# Mutating a minibinder against a Lactobacillales NUDIX hydrolase

The target is a NUDIX hydrolase from Lactobacillales, or possibly one domain of it.

Target sequence: MKEMNHFGVYGVCVREGRILCIRKTRGPYRGRFDLPGGTPEEGESLVETLRREMLEETGFQVSAIHQNTIRDVFVTIPEIARVHHEFVLFTIDIEEKNAQTVEDFVTSKEKNDSKGIVWVPLEEVSVENASPLVIEAARPTQAFEAKHYEQWVMYDEDFMN

Starting binder sequence: MLEDPLEALKSLLYVVKDELYSDDSDFTEEEEEFFKKQRRKLIKLLKKAEKGEDDDEEIEEVMDDLINFLFRN

The two are predicted to dock like this:
């Protein structure tokens, strides 16, 4: 099995007990809530990456950056690879003007309408509905050993209901 | 060096088909063309591997491209 690395920078925005997420429509986290973010482009700083990805994926501008946490996980894609996902989580605020109100956790997907964002109650985040990134953001831990997600299956629209 | 190039290629082809034909796929036309391009590469590599003409470097390149795309938000 191939061993691979993937690095990304992600925003953590929590409001009224809900975490800002996107709906994942592809890849090993397909059908789960994930954090807005992505991989730095050539020449980008981590903060530049964060701002670009937040704007592209959510339409929100970052108004403050408070702190960061660096973590990693291992995700097995069956029959293909084990991916070492290294990521930086930035705790952020977004601009309040034009900020959307909290939406229903189960609203239907409208990617172009709100760029596929959803505000997920922290207490409802689970391994069944969220990516490892959202889980770590919702339930930060002082245990620094990387978690292994070896039973992830790439599926399907029923998860997103 | 890949341990089993034929199995790797079959697995990659399965992933590409699953992504392309998923009921909840919402790829742009450009993203869809990316997957179709990778599928064409994989079919060509599979035919080579069936003849014993493996190209581990190109197979790994397709793996890298696919995995990076799949993790992209």
């Amino acid at each position: 099995m191939k061993e691979m690395n993937h690095f990304g920078v992600y925003g953590v925005c929590v409001r009224e007990g809900r975490i800002l997420c996107i709906r994942k429509t592809r890849g090993p986290y397909r059908g789960r809530f994930d954090l807005p973010g992505g991989t730095p482009e050539e020449g980008e700083s981590l903060v530049e990456t964060l701002r670009r990805e937040m704007l592209e994926e959510t339409g929100f501008q970052v108004s403050a950056i408070h702190q960061n946490t660096i973590r990693d996980v291992f995700v097995t894609i069956p029959e293909i690879a084990r991916v070492h996902h290294e990521f930086v989580l930035f705790t952020i605020d977004i601009e309040e003007k034009n900020a959307q109100t909290v939406e229903d956790f189960v609203t239907s997907k409208e990617k172009n309408d709100s760029k596929g964002i959803v505000w997920v109650p922290l207490e409802e985040v689970s391994v069944e509905n969220a990516s490892p990134l959202v889980i770590e953001a919702a339930r930060p831990t002082q245990a620094f050993e990387a978690k292994h997600y070896e039973q992830w299956v790439m599926y399907d629209e029923d998860f997103m209901n | 060096m890949l341990e089993d190039p034929l199995e790797a290629l079959k697995s990659l082809l399965y992933v590409v088909k699953d992504e392309l034909y998923s009921d909840d796929s919402d790829f742009t036309e450009e993203e869809e063309e990316f997957f179709k391009k990778q599928r064409r590469k994989l079919i060509k590599l599979l035919k080579k591997a069936e003849k014993g003409e493996d190209d581990d470097e190109e197979i790994e390149e397709v793996m890298d491209d696919l995995i990076n795309f799949l993790f992209r938000n």

All structures and binding outcomes described here are predictions, and none has been checked by experiment.

## 1. Leu12Tyr, Asp18Gly, Asp24Tyr and Phe71Gln

The first mutant combined Leu12Tyr, Asp18Gly, Asp24Tyr and Phe71Gln, and was expected to be a weaker binder than the starting design, which remained the baseline. Neither could be placed reliably on the target, so contacts offered no explanation. Glycine tends to destabilize a helix such as the binder's first, but its share in the result was unknown.

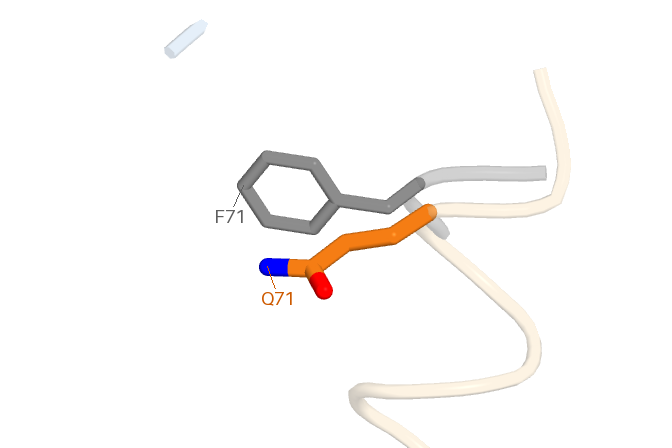
Phe71Gln, with the old binder superposed on the new pose and no target residue near enough to draw; close-ups show old side chains in gray, new ones in orange and target residues in blue. Only one of the repeated predictions is pictured each time, with dashes for its possible hydrogen bonds; the text follows the consensus of the predictions, so the two can differ.

## 2. Phe27Val

With Phe27Val, the modelled interface was essentially unchanged, and the baseline was kept. The mutation traded an aromatic ring in a binder loop for a small branched side chain. Both designs lacked a dependable binding mode, so the tie said little about this position.

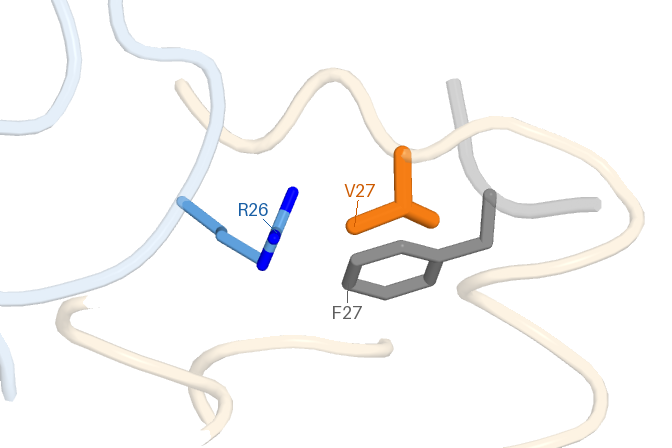
Phe27Val beside target Arg26.

## 3. Ile67Arg

Ile67Arg was computed to be unfavorable and was dropped. It put a long, charged side chain in place of a hydrophobic one on the binder's third helix. With the placement uncertain before and after, no particular contact could be blamed.

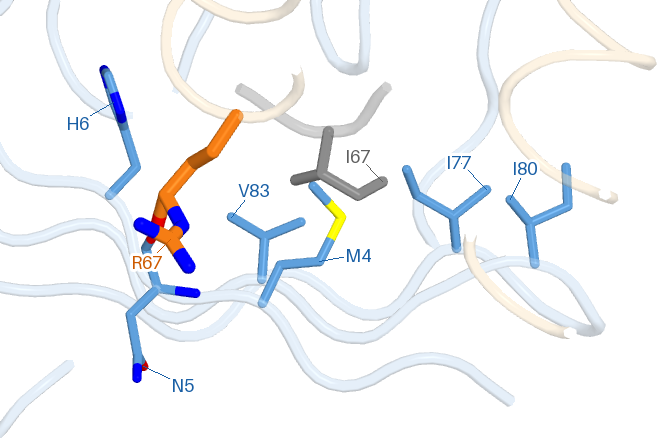
Ile67Arg with target residues including Met4, Ile77, Ile80 and Val83.

## 4. Phe69Tyr

The modelled interface deteriorated with Phe69Tyr, leaving the starting design as the baseline. Only a hydroxyl group had been added to a ring on the binder's third helix. Again neither complex was well defined, and the cause stayed open.

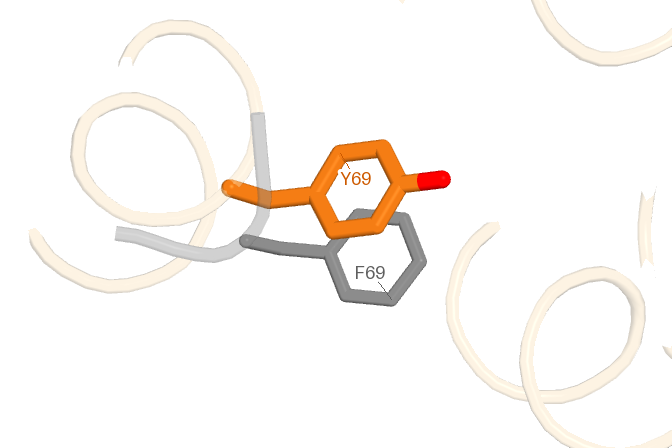
Phe69Tyr, with the old binder superposed on the new pose and no target residue within drawing range.

## 5. Asp24Glu, Glu60Leu and Asp64Glu

The mutant carrying Asp24Glu, Glu60Leu and Asp64Glu was expected to be a stronger binder and became the baseline. A well-defined complex now emerged. On the binder's third helix, Leu60 lay against target Lys2 and Glu64 against target Met4, both strand residues, while binder Glu24, in a loop, found no lasting partner.

Leucine can cover the hydrocarbon stem of a lysine, and glutamate reaches one methylene further than aspartate. The helix mutations were thus plausible contributors, although none of the three was tested alone.

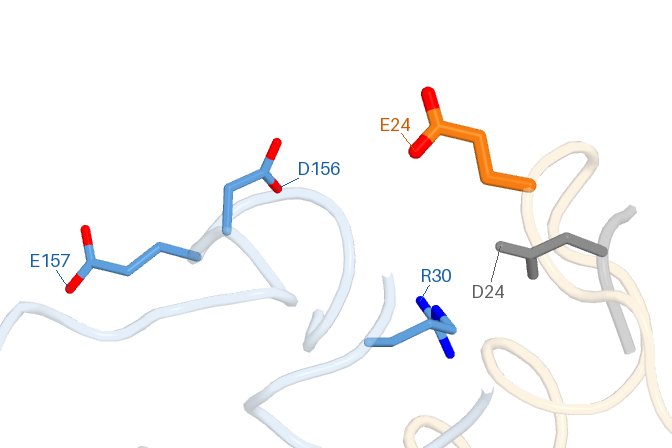
Asp24Glu with target Arg30, Asp156 and Glu157.

## 6. Met1Tyr, Ser22Asp and Glu31Trp

Together, Met1Tyr, Ser22Asp and Glu31Trp were computed to be strongly unfavorable, and were discarded. In the baseline, the binder's Met1 had no consistent contact, its loop residue Ser22 rested against target Arg30, and Glu31 on its second helix formed a salt bridge with target Arg26.

The mutant had no reliable binding mode. Replacing that acid with a bulky indole may have disturbed the fit around target Arg26, but the change at binder position 22 could also have been responsible.

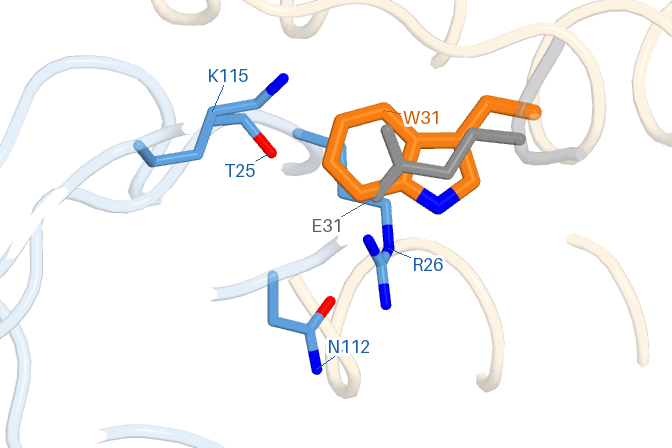
Glu31Trp, superposed on the baseline pose, with target residues including Thr25 and Arg26.

## 7. Glu19Lys, Leu60Phe and Ile67Val

With Glu19Lys, Leu60Phe and Ile67Val, the modelled interface deteriorated sharply, and the baseline stood. Glu19, on the binder's first helix, had formed a salt bridge with target Arg30, packed against target Arg26 and hydrogen-bonded to the target's Tyr155 and Gly27 backbone. Binder Leu60 had touched target Lys2, and binder Ile67 the target's Met4 and Val83.

The mutant could not be positioned with confidence. A lysine facing two arginines would turn attraction into repulsion, making the charge reversal the likeliest suspect, though an unproven one.

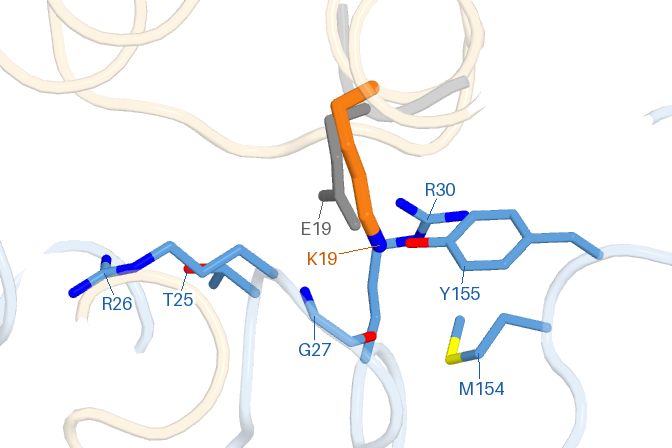
Glu19Lys, superposed on the baseline pose, with target residues including Arg26, Gly27, Arg30 and Tyr155.

## 8. Glu64Val and Ile67Val

The pair Glu64Val and Ile67Val was computed to be favorable and was carried forward. On the binder's third helix, Val64 maintained the contact with target Met4. Val67 also kept Met4, but exchanged target Val83 for Ile77. Elsewhere, binder Glu31 gained a hydrogen bond to target Thr25.

Two compact hydrophobic side chains probably suited this nonpolar patch better than a pair that included a carboxylate. The result also suggested that Ile67Val alone had not caused the previous mutant's decline.

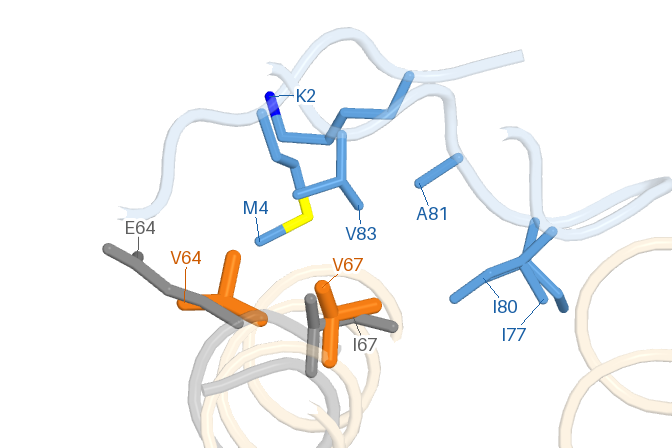
Glu64Val and Ile67Val with target residues including Met4, Ile77, Ile80 and Val83.

## 9. Ser22Leu

Ser22Leu was expected to give a much weaker binder and was not retained. In the baseline, the binder's loop residue Ser22 both touched and hydrogen-bonded to target Arg30. Leucine is larger and has no hydroxyl to accept that bond, and the mutant lost its defined placement. This single mutation suggested a need for a small polar group beside the arginine.

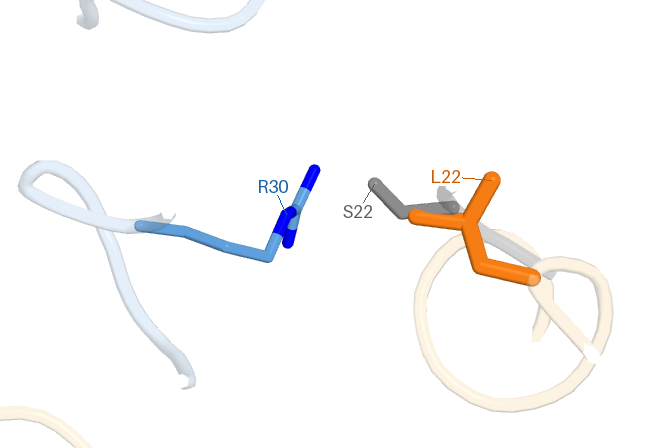
Ser22Leu, superposed on the baseline pose, with target Arg30.

## 10. Leu70His

The modelled interface deteriorated greatly on introducing Leu70His, so the baseline was unchanged. Leu70, near the end of the binder's third helix, had packed against target Gly27 and hydrogen-bonded through its backbone to target Lys24.

Histidine has the same backbone atoms, yet no dependable complex remained. Its flat, polar ring presumably fitted the target's loop less well than leucine's aliphatic branch.

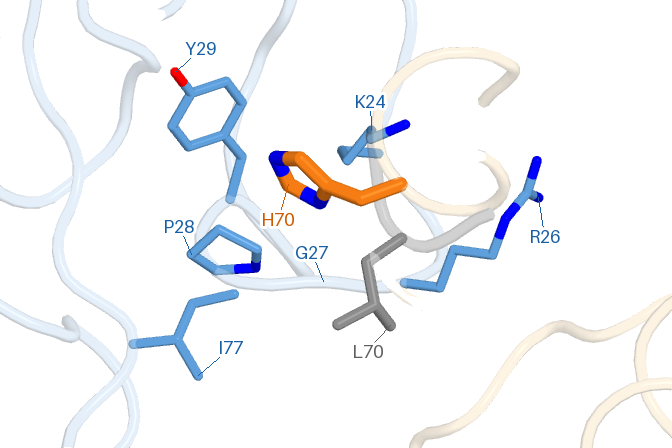
Leu70His, superposed on the baseline pose, with target residues including Lys24, Gly27 and Pro28.

## 11. Glu7Tyr, Ser25Gln, Phe69His and Asn73His

A mutant with Glu7Tyr, Ser25Gln, Phe69His and Asn73His was computed to be highly unfavorable and was set aside. Binder Glu7 had lacked a stable contact, and binder Ser25 had only grazed target Thr25 and Arg30. Binder Phe69 had packed against target Arg26 and bonded to it through its own backbone.

The binder's terminal Asn73 had been more deeply engaged. It lay against target Ile22 and Glu57, hydrogen-bonded to the target's Lys24 and the backbone of Leu35 and Gly37, and used its own backbone to bond to target Arg26. Disrupting this network could explain why the mutant's placement became uncertain, although the mutations were not separated.

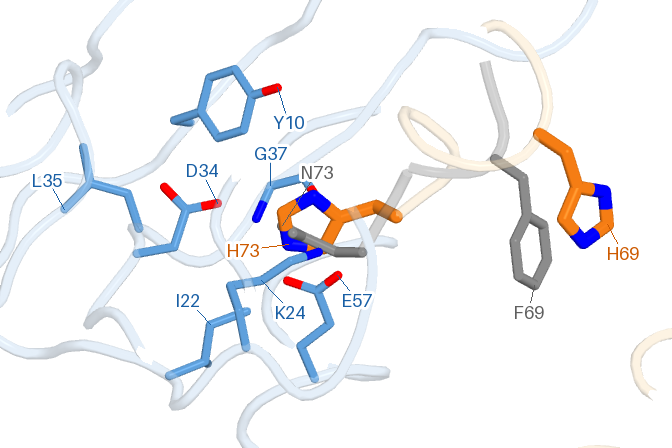
Asn73His and Phe69His with target residues including Ile22, Lys24, Leu35, Gly37 and Glu57.

## 12. Glu7Arg, Val64Trp and Asn73Lys

The combination of Glu7Arg, Val64Trp and Asn73Lys was expected to make a far weaker binder, and the baseline was retained. No reliable binding mode survived. At binder position 73, lysine could not reproduce the paired donor and acceptor of an amide, and would bring positive charge near target Lys24. Tryptophan might also have been too large where binder Val64 met target Met4. Binder Glu7 had no steady contact to lose.

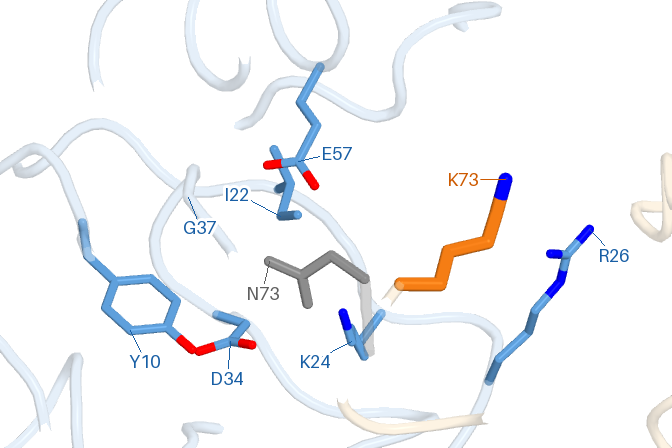
Asn73Lys with target residues including Ile22, Lys24, Asp34 and Glu57.

## 13. Ala8Met

The modelled interface improved with Ala8Met, which entered the baseline. On the binder's first helix, Ala8 had scarcely reached target Ile80, whereas Met8 packed against it. The longer, flexible side chain apparently filled a gap beside this hydrophobic loop residue.

Binder Met63 also gained contact with target Met4. The improvement came despite the loss of binder Ser11's contact with target Glu79 and binder Tyr14's hydrogen bond to the backbone of target Asp156.

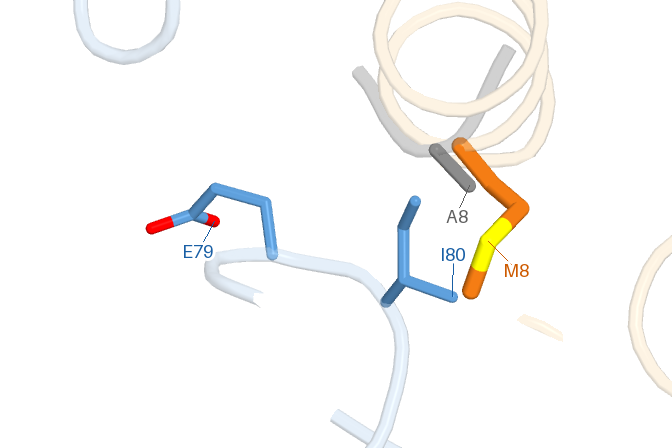
Ala8Met with target Glu79 and Ile80.

## 14. Glu7Lys, Ser25Ala, Phe27Tyr and Glu31Asn

The set Glu7Lys, Ser25Ala, Phe27Tyr and Glu31Asn was computed to be favorable and was adopted. On the binder's first helix, Glu7 had by now come close to the like-charged target Glu79; Lys7 packed against that residue and formed a salt bridge.

Binder Asn31 gave up the salt bridge to target Arg26 but packed against it and hydrogen-bonded to both it and target Thr25, including the latter's backbone. Binder Glu30 took over the salt bridge. In the binder's loop, Ala25 only brushed target Arg30, and Tyr27 lost the phenylalanine's contacts with target Thr25 and Arg26.

Binder Tyr14 also recovered its bond to target Asp156, and binder Val15 gained contact with target Tyr155. Better matching of charges and polar groups was a reasonable explanation, but no single mutation could be credited.

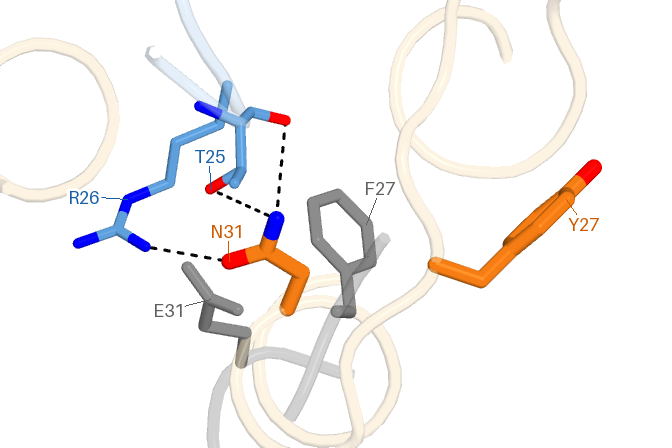
Glu31Asn and Phe27Tyr with target Thr25 and Arg26.

## 15. Glu19Ala and Phe71Leu

With Glu19Ala and Phe71Leu, the modelled interface deteriorated severely, and neither was kept. Alanine removed the carboxylate through which binder Glu19 had engaged the target's Arg30 and Gly27 backbone. Phe71, on the binder's third helix, had nestled among target His6, Pro28, Val75, Val83 and His85, a site that leucine would probably fill less completely. Either loss might have left the complex as poorly defined as it became.

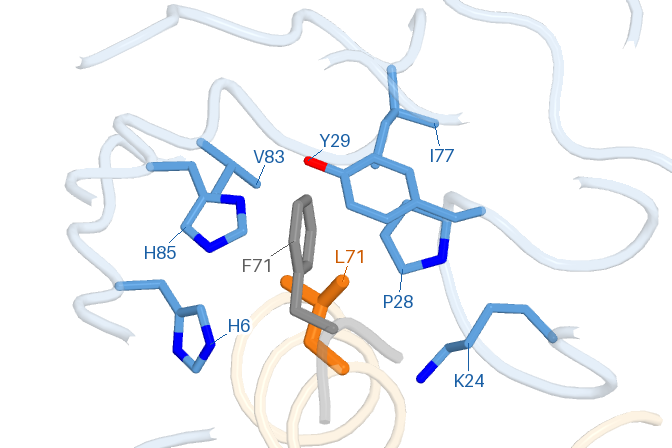
Phe71Leu with target residues including His6, Pro28, Val83 and His85.

## 16. Ser22Asn and Asp26Gly

The mutant bearing Ser22Asn and Asp26Gly was expected to be a much weaker binder and was discarded, although it still had a defined pose. In the binder's loop, Asn22 hydrogen-bonded to the backbone of target Thr25 instead of to target Arg30. Binder Asp26 had rested on target Thr25, whereas Gly26 merely skimmed target Arg26.

Binder Tyr14 lost its bond to target Asp156, binder Val15 its packing on target Ile80, and binder Glu19 its packing on target Arg30. Gains elsewhere, including a salt bridge from binder Glu19 to target Arg26, did not compensate. A larger residue at binder position 22 and a more flexible loop may both have contributed.

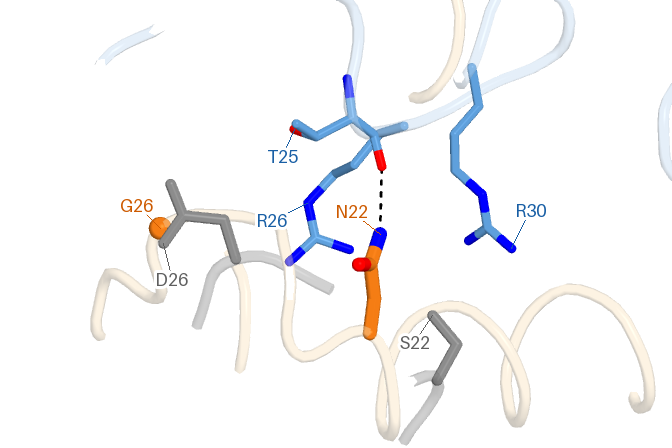
Ser22Asn and Asp26Gly, with the old binder superposed on the new pose, beside target Thr25, Arg26 and Arg30.

## The resulting design

Mutant 14 was the best overall, with a confidently modelled interface computed to be far better than that of the start. It carried Glu7Lys, Ala8Met, Asp24Glu, Ser25Ala, Phe27Tyr, Glu31Asn, Glu60Leu, Asp64Val and Ile67Val.

Final binder sequence: MLEDPLKMLKSLLYVVKDELYSDEADYTEENEEFFKKQRRKLIKLLKKAEKGEDDDEEILEVMVDLVNFLFRN

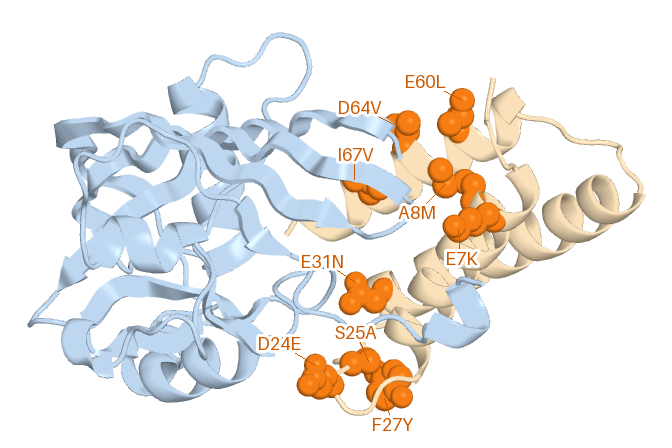
The whole final complex, with the target in pale blue, the binder in pale orange and side chains that differ from the start as orange spheres.

## What the predictions favored

The predictions favored hydrophobic coverage of the target's Lys2, Met4, Ile77 and Ile80, supplied by binder Met8, Leu12, Val15, Leu60, Met63, Val64 and Val67. Binder Tyr14 packed against target Tyr155, Asp156 and Phe159, while Lys7 complemented target Glu79.

Around the target's Thr25, Arg26 and Arg30, they favored acidic and small polar groups: binder Asp18, Glu19 and Glu30 for salt bridges, and Ser22 and Asn31 for hydrogen bonds. At the binder's C-terminal end, the preferred design kept aromatic Phe69 and Phe71, aliphatic Leu70 and the hydrogen-bonding amide of Asn73.

The clearest substitutions to avoid were leucine at binder position 22 and histidine at 70, each tested alone. Evidence from combined mutations also argued, less directly, against removing the acid at 19, shrinking the ring at 71, replacing the asparagine at 73, or placing large aromatic residues at 31, 60 and 64.